Client: The target is a bacterial cytochrome C biogenesis protein: MTLLAVFTTLPSAESARDMARMLVEHGLVACAQIDAVDSVYHWDGTIQHDQEHRLMLKTTSECYAAVEAAICEHHPYELPAVYAVPVTHAFAPYADWVAGQGGLQGQP

The starting antibody Fv, with heavy (HC) and light (LC) chains each numbered sequentially, is: VH: QVQLQESGPGLVKPSETLSLTCAVSGYSINIGSKLGWIRQPPGKGLEWIGSIFLLSSTNYNPSLKSRVTISVDTSKNQFSLKLSSVTAADTAVYYCAGSRTPMRIFKNWGQGTLVTVSS VL: QSVLTQPPSVSAAPGQKVTISCSGSSSIIGVNAVSWYQQLPGTAPKLLIYDNSKRPSGIPDRFSGSKSGTSATLGITGLQTGDEADYYCGTWENAKTGVFGGGTKLEIK

In silico complex, binder last:
């Protein structure tokens, strides 16, 4: 089991809050943080400049596949950015809380 | 300026294949943005037929899935609809639509073309 | 059958306000972004609202969108005779299937 920071980026604060709420309520992630970001990327043959909202989600490697699936199911983009980085060092009580709170979804 | 234009036969006989083409101008569809088909029977609402994304990722309305094919010809900057085994129930205005952005929306629409299924 | 339910028609006088509802399940409307399309008589649909509440360039701010629980709402203020049209909500289900509501006819009396 590895603690993960999972990232995705949404077109608005409202859609970011909706996604964060869904993921926390379903027990897929322990918490979510939302940042406003300026995005620069290549699309449609040109460089795009957009204001977006990035979610950072704390969960475990065991939950990643379910988190990715839920993000992709509800994301307003056809090709959402979804990726994770491992948390190599963490305050132990916090890591334990994430592992205990961000759990298996769908359990009755 | 993005423009979409439907073309194809306006009359199709029952049991045959309805075949339409959408010509896209104002951007290259080679970027793989969303392209789709929507129809509207006379006096009725909009019905999503299907979409293609990234030139290969296709999704179809489950009620039509066995009869529908959407394909792309990047060399002509066109995409197409084929609906097999048509009946009178397939009489409708057919729209092509798409979006240059990756959003799950239809930003740009063609003018629509009426296709009548009649013997 | 549509998973999105709209009233068949609404009516109001010029200058007034109307709202048009789009109802669905919490697993669809509650999480998925909603778009709105206007179809003037004899014309193709036109995107009015996307991502629940955003307006594309060229759409006046008297058109608004919102979402709460299992319902999305299109609001139109300062009604004009040119607003007489059919209005459709749109979203998706099962990650892959596009969905439109049944449409609402706005009549200006």
């Amino acid at each position: 089991m590895t603690l993960l920071a999972v990232f995705t980026t949404l077109p608005s604060a409202e859609s970011a809050r909706d996604m964060a709420r869904m993921l926390v309520e379903h027990g897929l992630v322990a918490c979510a943080q939302i940042d406003a970001v300026d995005s620069v990327y290549h699309w449609d043959g040109t460089i795009q400049h957009d204001q977006e909202h990035r979610l950072m989600l704390k969960t475990t490697s065991e939950c990643y596949a379910a988190v990715e699936a839920a993000i992709c199911e509800h994301h307003p983009y056809e090709l959402p950015a979804v990726y994770a980085v491992p948390v190599t060092h963490a305050f132990a009580p916090y890591a334990d809380w994430v592992a205990g709170q961000g759990g298996l979804q769908g359990q009755p | 300026q993005v423009q979409l234009q439907e073309s194809g036969p306006g009359l199709v006989k029952p049991s045959e294949t309805l075949s339409l083409t959408c010509a896209v101008s104002g951007y290259s569809i080679n970027i793989g943005s969303k392209l789709g088909w929507i129809r509207q029977p006379p006096g009725k609402g909009l019905e999503w037929i299907g979409s293609i994304f990234l030139l290969s990722s296709t999704n179809y309305n489950p009620s039509l899935k066995s009869r529908v094919t959407i394909s792309v010809d990047t060399s002509k900057n066109q995409f197409s609809l084929k609906l097999s085994s048509v009946t009178a129930a397939d009489t409708a205005v057919y729209y092509c639509a798409g979006s240059r952005t990756p959003m799950r929306i239809f930003k740009n629409w063609g003018q629509g073309t009426l296709v009548t299924v009649s013997s | 059958q549509s998973v999105l339910t709209q009233p068949p028609s609404v009516s109001a006088a010029p200058g007034q306000k109307v709202t048009i509802s789009c109802s669905g399940s919490s697993s669809i409307i509650g999480v998925n972004a909603v778009s709105w399309y206007q179809q003037l008589p004899g014309t193709a649909p036109k995107l009015l609202i996307y991502d629940n509440s955003k307006r594309p360039s060229g759409i006046p701010d008297r058109f608004s969108g919102s979402k709460s629980g299992t319902s999305a709402t299109l609001g139109i203020t300062g009604l004009q005779t040119g607003d007489e049209a059919d209005y459709y909500c749109g979203t998706w289900e099962n990650a892959k299937t596009g969905v439109f509501g049944g449409g609402t006819k706005l009549e200006i009396k």

Consultant: All structures and outcomes here are computed predictions, not measurements.

Client: The first step puts asparagine in place of HC Gly32, which has no steady contact, and serine in place of LC Ala95, which touches target Glu73. Does this hurt binding?

Consultant: No, it is predicted to help greatly, and this becomes the parent sequence. HC Asn32 rests against target Trp43 and hydrogen-bonds to the Asp44 backbone, while LC Ser95 keeps alanine's contacts. Filling an unused spot probably helps, though neither mutation is tested alone.

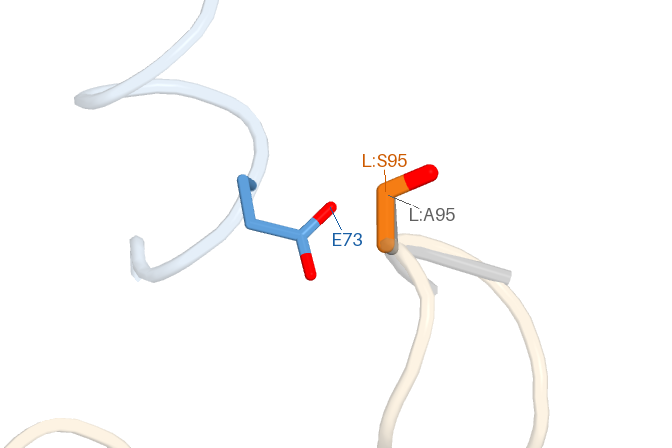
Serine in place of LC Ala95 beside target Glu73, with the old side chain gray, the new orange and target residues blue. Dashes in these pictures mark polar contacts in a single prediction; the text counts only contacts that most of the models share.

Client: Next comes tryptophan in place of HC Pro102, which touches target Trp43, Tyr77 and Glu78, with histidine in place of LC Asp51, which touches target Pro11 and hydrogen-bonds to Ser12. Harmful or helpful?

Consultant: Very harmful, the prediction suggests. No reliable complex emerges, so there are no contacts to show which mutation is responsible.

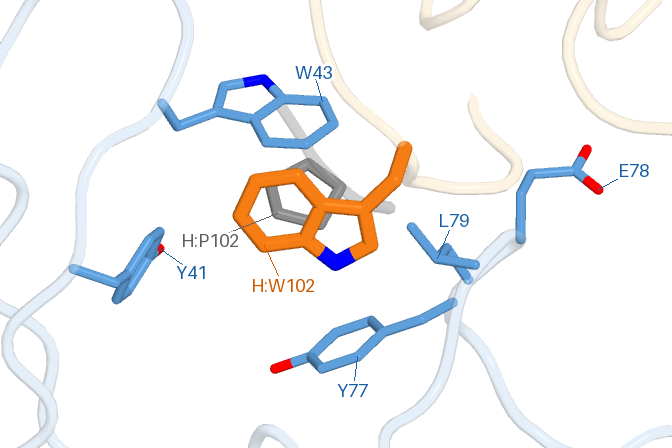
Tryptophan in place of HC Pro102, near target Trp43, Tyr77 and Glu78.

Client: Take glutamine in place of HC Tyr27, which grazes target Asp44, and tyrosine in place of LC Asp51, beside target Pro11 and Ser12. Is binding expected to be kept, gained or lost?

Consultant: Likely lost, by a wide margin, with the binding position again uncertain. Both setbacks replace LC Asp51, hinting that its hydrogen bond matters, but each includes another mutation.

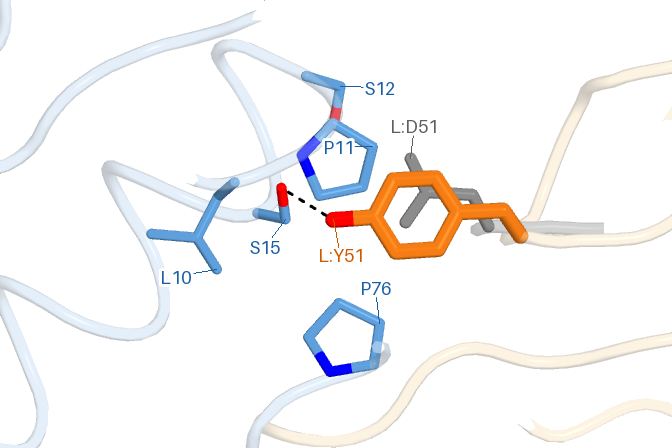
Tyrosine in place of LC Asp51, near target Pro11 and Ser12.

Client: Does it hurt to have glutamate in place of HC Arg100, which salt-bridges target Asp44, and aspartate in place of LC Asn32, which hydrogen-bonds to target His74?

Consultant: Yes, predicted binding suffers badly, leaving no trustworthy arrangement. Reversing the charge beside target Asp44 could turn attraction into repulsion, although the LC mutation may contribute.

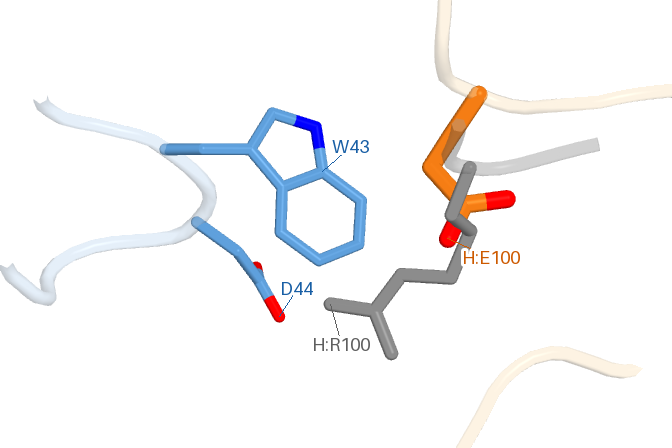
Glutamate in place of HC Arg100, near target Trp43 and Asp44.

Client: Is arginine in place of HC Pro102, the CDR-H3 residue against target Trp43 and Tyr77, harmful or helpful?

Consultant: Helpful, by the prediction, and it joins the parent sequence. Arginine keeps those contacts and the backbone bond to target Glu78, hydrogen-bonds to Tyr41 and Tyr77, and salt-bridges Asp50 and Glu52. Its long side chain seems able to lie along the aromatic rings and deliver a positive charge to acids that proline cannot reach.

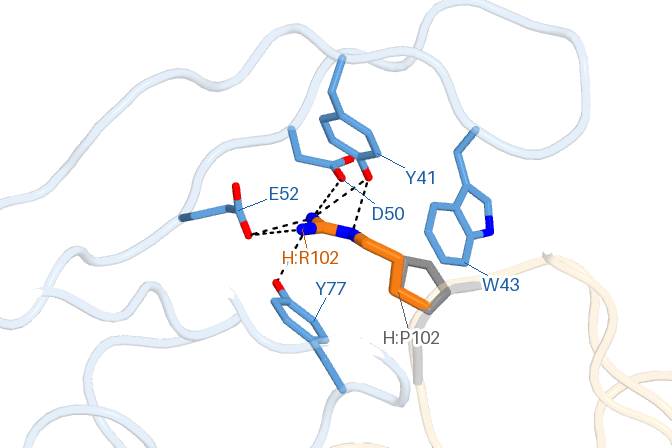
Arginine in place of HC Pro102, among target Tyr41, Trp43, Asp50, Glu52 and Tyr77.

Client: What is expected from glutamate in place of HC Met103, which sits against target Pro11 and Tyr77?

Consultant: Likely a loss of binding. Glutamate still touches target Tyr77 but no longer Pro11. These rings probably prefer a nonpolar neighbor, since a carboxylate gives up water there without gaining a charged partner.

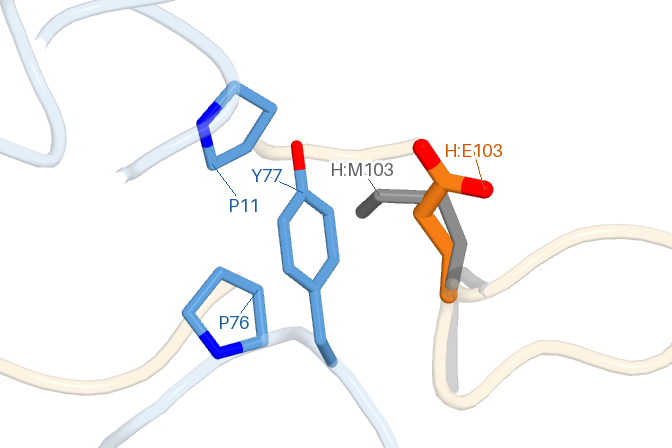
Glutamate in place of HC Met103, near target Pro11, Pro76 and Tyr77.

Client: Does isoleucine in place of LC Val31, which touches target Met22 and His74, hurt binding?

Consultant: No, predicted binding is essentially unchanged, so the parent sequence stays. Isoleucine retains target His74, though not Met22 in this model. Either branched, nonpolar residue seems adequate.

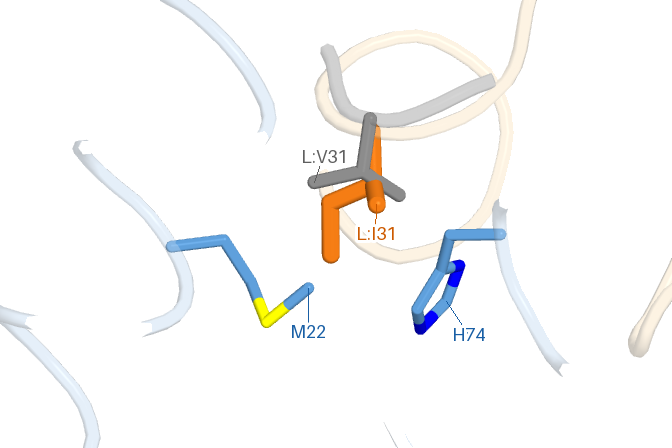
Isoleucine in place of LC Val31, near target Met22 and His74.

Client: Is serine in place of HC Thr101, which only brushes target Trp43, harmful or helpful?

Consultant: Neither, as modelled. Serine makes the same faint contact, so threonine's methyl probably adds little. HC Arg102 loses its hydrogen bond to target Tyr77 without evident cost.

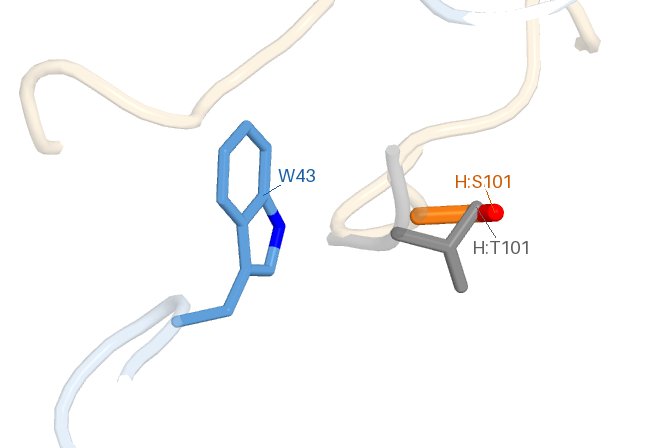
Serine in place of HC Thr101, near target Trp43.

Client: This step combines glutamate in place of HC Met103, by target Pro11 and Tyr77, with isoleucine in place of LC Val31, by target Met22 and His74. Is binding kept, gained or lost?

Consultant: Likely lost. Isoleucine now touches both of valine's partners, but glutamate again misses target Pro11. The single mutations point to glutamate as the cause.

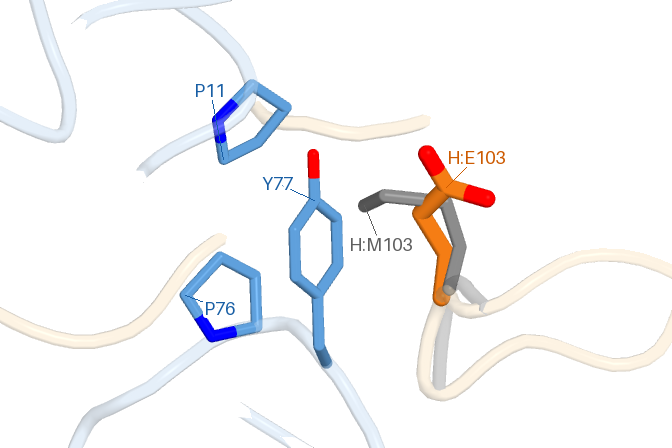
Glutamate in place of HC Met103, with target Pro11, Pro76 and Tyr77.

Client: Does phenylalanine in place of HC Leu55, which leans on target Leu79, hurt binding?

Consultant: No, computed binding is about the same, and leucine stays. Phenylalanine meets the same target residue and finds no others, suggesting that either hydrophobic side chain suffices.

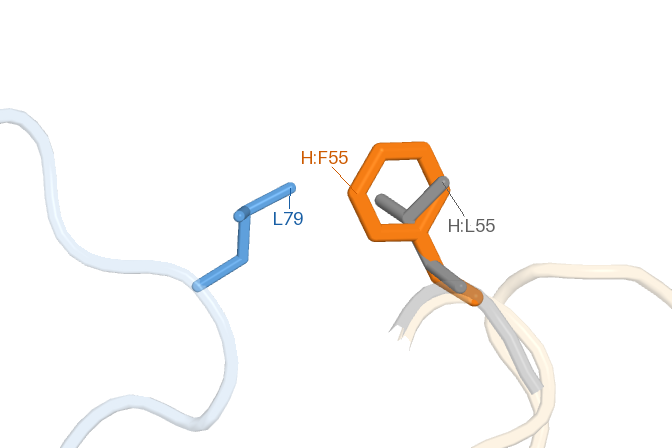
Phenylalanine in place of HC Leu55, near target Leu79.

Client: Now consider aspartate in place of HC Asn32, which contacts target Trp43 and Asp44, with glutamate in place of HC Met103, against target Pro11 and Tyr77. Harmful or helpful?

Consultant: Harmful, the model indicates. Aspartate keeps the backbone bond to target Asp44 but brings like charges together, and HC Asn30 loses its bond to that residue. Glutamate again lacks target Pro11 and is unfavorable alone, so any extra cost from aspartate is unclear.

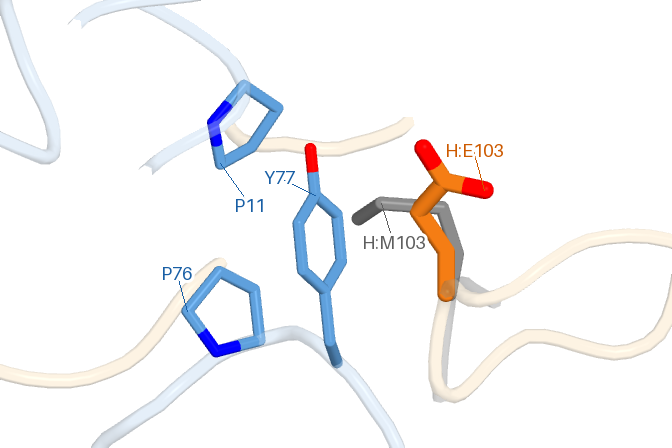
Glutamate in place of HC Met103, beside target Pro11, Pro76 and Tyr77.

Client: What is expected from tyrosine in place of LC Asn52, which hydrogen-bonds to target Glu14?

Consultant: It is likely to keep binding, and is not carried forward. Tyrosine lies along target Glu14, Ser15 and Asp18, shifting the hydrogen bond to Asp18. Trading one bond for another may be why the wider contact with this helix brings no clear gain.

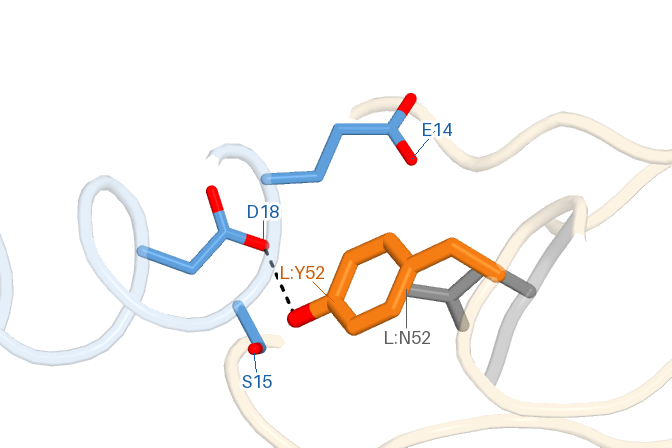
Tyrosine in place of LC Asn52, near target Glu14, Ser15 and Asp18.

Client: Does isoleucine in place of HC Lys34, which salt-bridges target Glu78, hurt binding?

Consultant: Yes, it weakens predicted binding. Isoleucine still touches target Glu78 but cannot pair with its charge, so the salt bridge appears to be what counts.

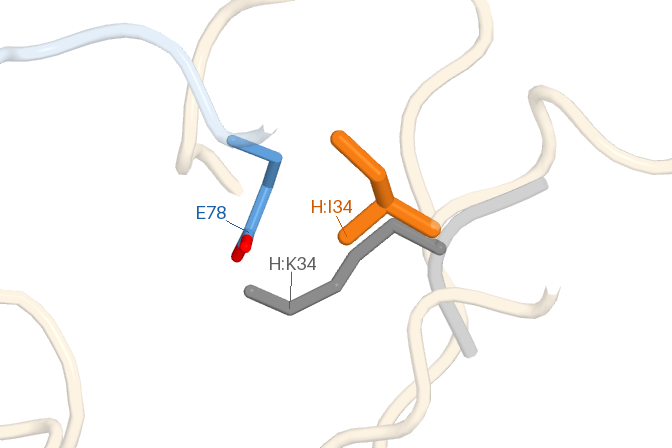
Isoleucine in place of HC Lys34, near target Glu78.

Client: Is tyrosine in place of HC Lys34, with glycine in place of HC Arg100, harmful or helpful? The old residues pair with target Glu78 and Asp44, respectively.

Consultant: Severely harmful, in the prediction. Tyrosine touches target Glu78 without a salt bridge, glycine makes no lasting contact, and HC Phe53 loses target Trp43. Removing both charge pairs probably explains the drop, though their shares are unknown.

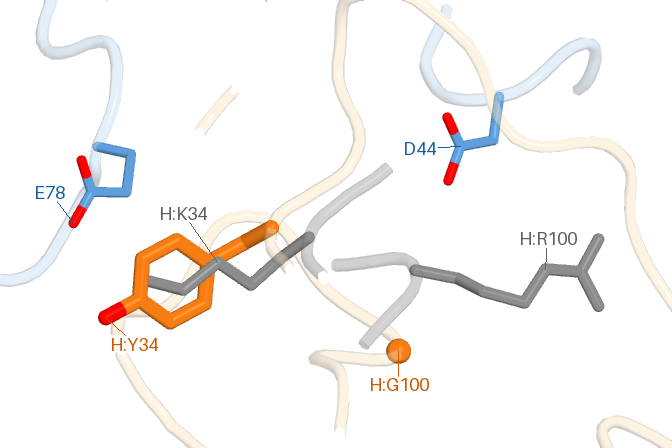
Tyrosine in place of HC Lys34 and glycine in place of HC Arg100, near target Glu78 and Asp44.

Client: Consider tryptophan in place of HC Arg102, which lies among the target's aromatics and pairs with its Asp50 and Glu52. Is binding kept, gained or lost?

Consultant: Likely lost, and heavily. Tryptophan still contacts target Tyr41, Trp43 and Tyr77, but both salt bridges and the hydrogen bonds to the tyrosines disappear. Filling this site is apparently no substitute for matching its charge.

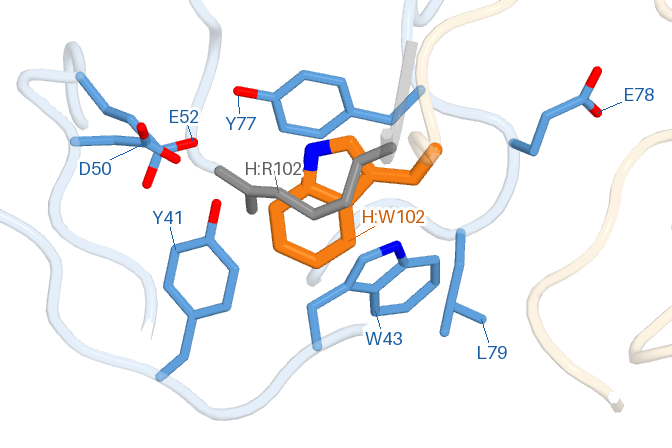
Tryptophan in place of HC Arg102, among target Tyr41, Trp43, Asp50, Glu52 and Tyr77.

Client: Does it hurt to put tyrosine in place of HC Phe53, which touches target Trp43, Glu78 and Leu79, and glutamate in place of LC Gly30, which skims target Asp18?

Consultant: Yes, modelled binding falls. Tyrosine retains only target Glu78, glutamate just brushes target Asp18 and Arg21, and HC Arg102 loses its bridge to target Asp50. The added hydroxyl may disturb a hydrophobic fit, but the two mutations cannot be separated.

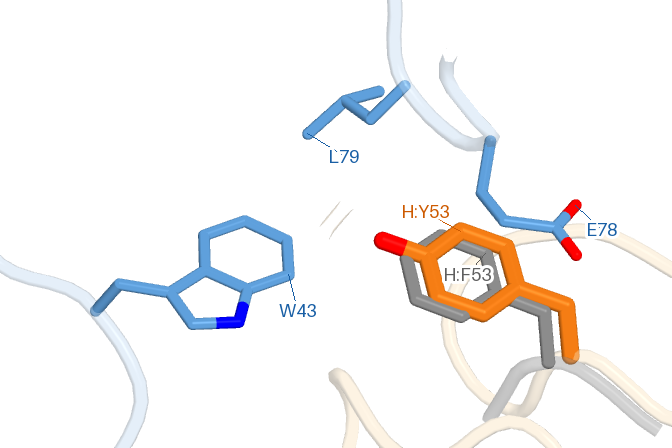
Tyrosine in place of HC Phe53, near target Trp43, Glu78 and Leu79.

Client: Is tyrosine in place of HC Arg102, the partner of target Asp50 and Glu52, harmful or helpful alongside glycine in place of LC Asp51, which bonds to target Ser12?

Consultant: Predicted to be very harmful, with no dependable complex. Losing arginine's charge could be enough, judging by tryptophan, so the role of LC Asp51 remains unsettled.

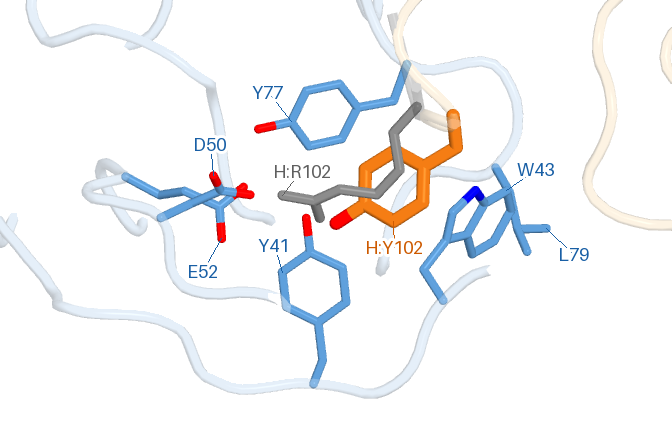
Tyrosine in place of HC Arg102, near target Tyr41, Trp43, Asp50, Glu52 and Tyr77.

Client: Which design is best overall?

Consultant: The one with asparagine in place of HC Gly32, arginine in place of HC Pro102 and serine in place of LC Ala95. It has a confidently modelled interface and is predicted to bind far better than the start: VH: QVQLQESGPGLVKPSETLSLTCAVSGYSININSKLGWIRQPPGKGLEWIGSIFLLSSTNYNPSLKSRVTISVDTSKNQFSLKLSSVTAADTAVYYCAGSRTRMRIFKNWGQGTLVTVSS VL: QSVLTQPPSVSAAPGQKVTISCSGSSSIIGVNAVSWYQQLPGTAPKLLIYDNSKRPSGIPDRFSGSKSGTSATLGITGLQTGDEADYYCGTWENSKTGVFGGGTKLEIK

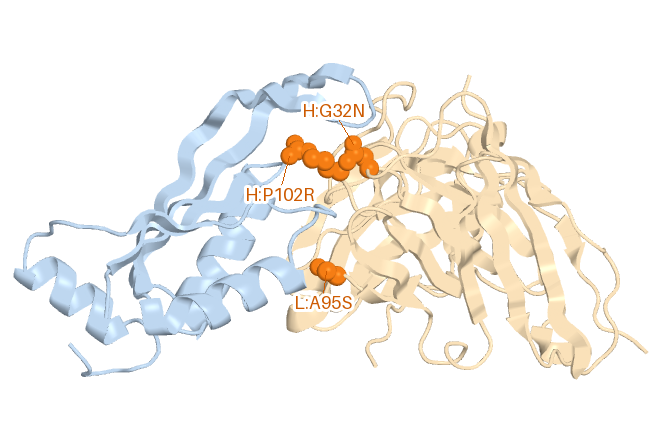
The final complex, with the target pale blue, the binder pale orange and the side chains that differ from the start as orange spheres.

Client: What does this target want from a binder?

Consultant: The predictions favor positive charges facing its acids: HC Arg102 for target Asp50 and Glu52, HC Lys34 for Glu78 and, on evidence from paired mutations, HC Arg100 for Asp44. HC Arg104 also anchors the target loop from His75 to Glu78, though it is never varied.

Around these, they favor nonpolar HC Met103 against target Pro11 and Tyr77, and probably HC Phe53 against Trp43 and Leu79. The small polar residues HC Asn32 and LC Ser95 help as a pair, and LC Asp51 is prudent to keep. HC positions 55 and 101 and LC positions 31 and 52 tolerate the alternatives tried.

They disfavor aromatics in place of HC Arg102, an acid at HC 103 and stripping the charges that face the target's acids, even when the replacement still touches the target.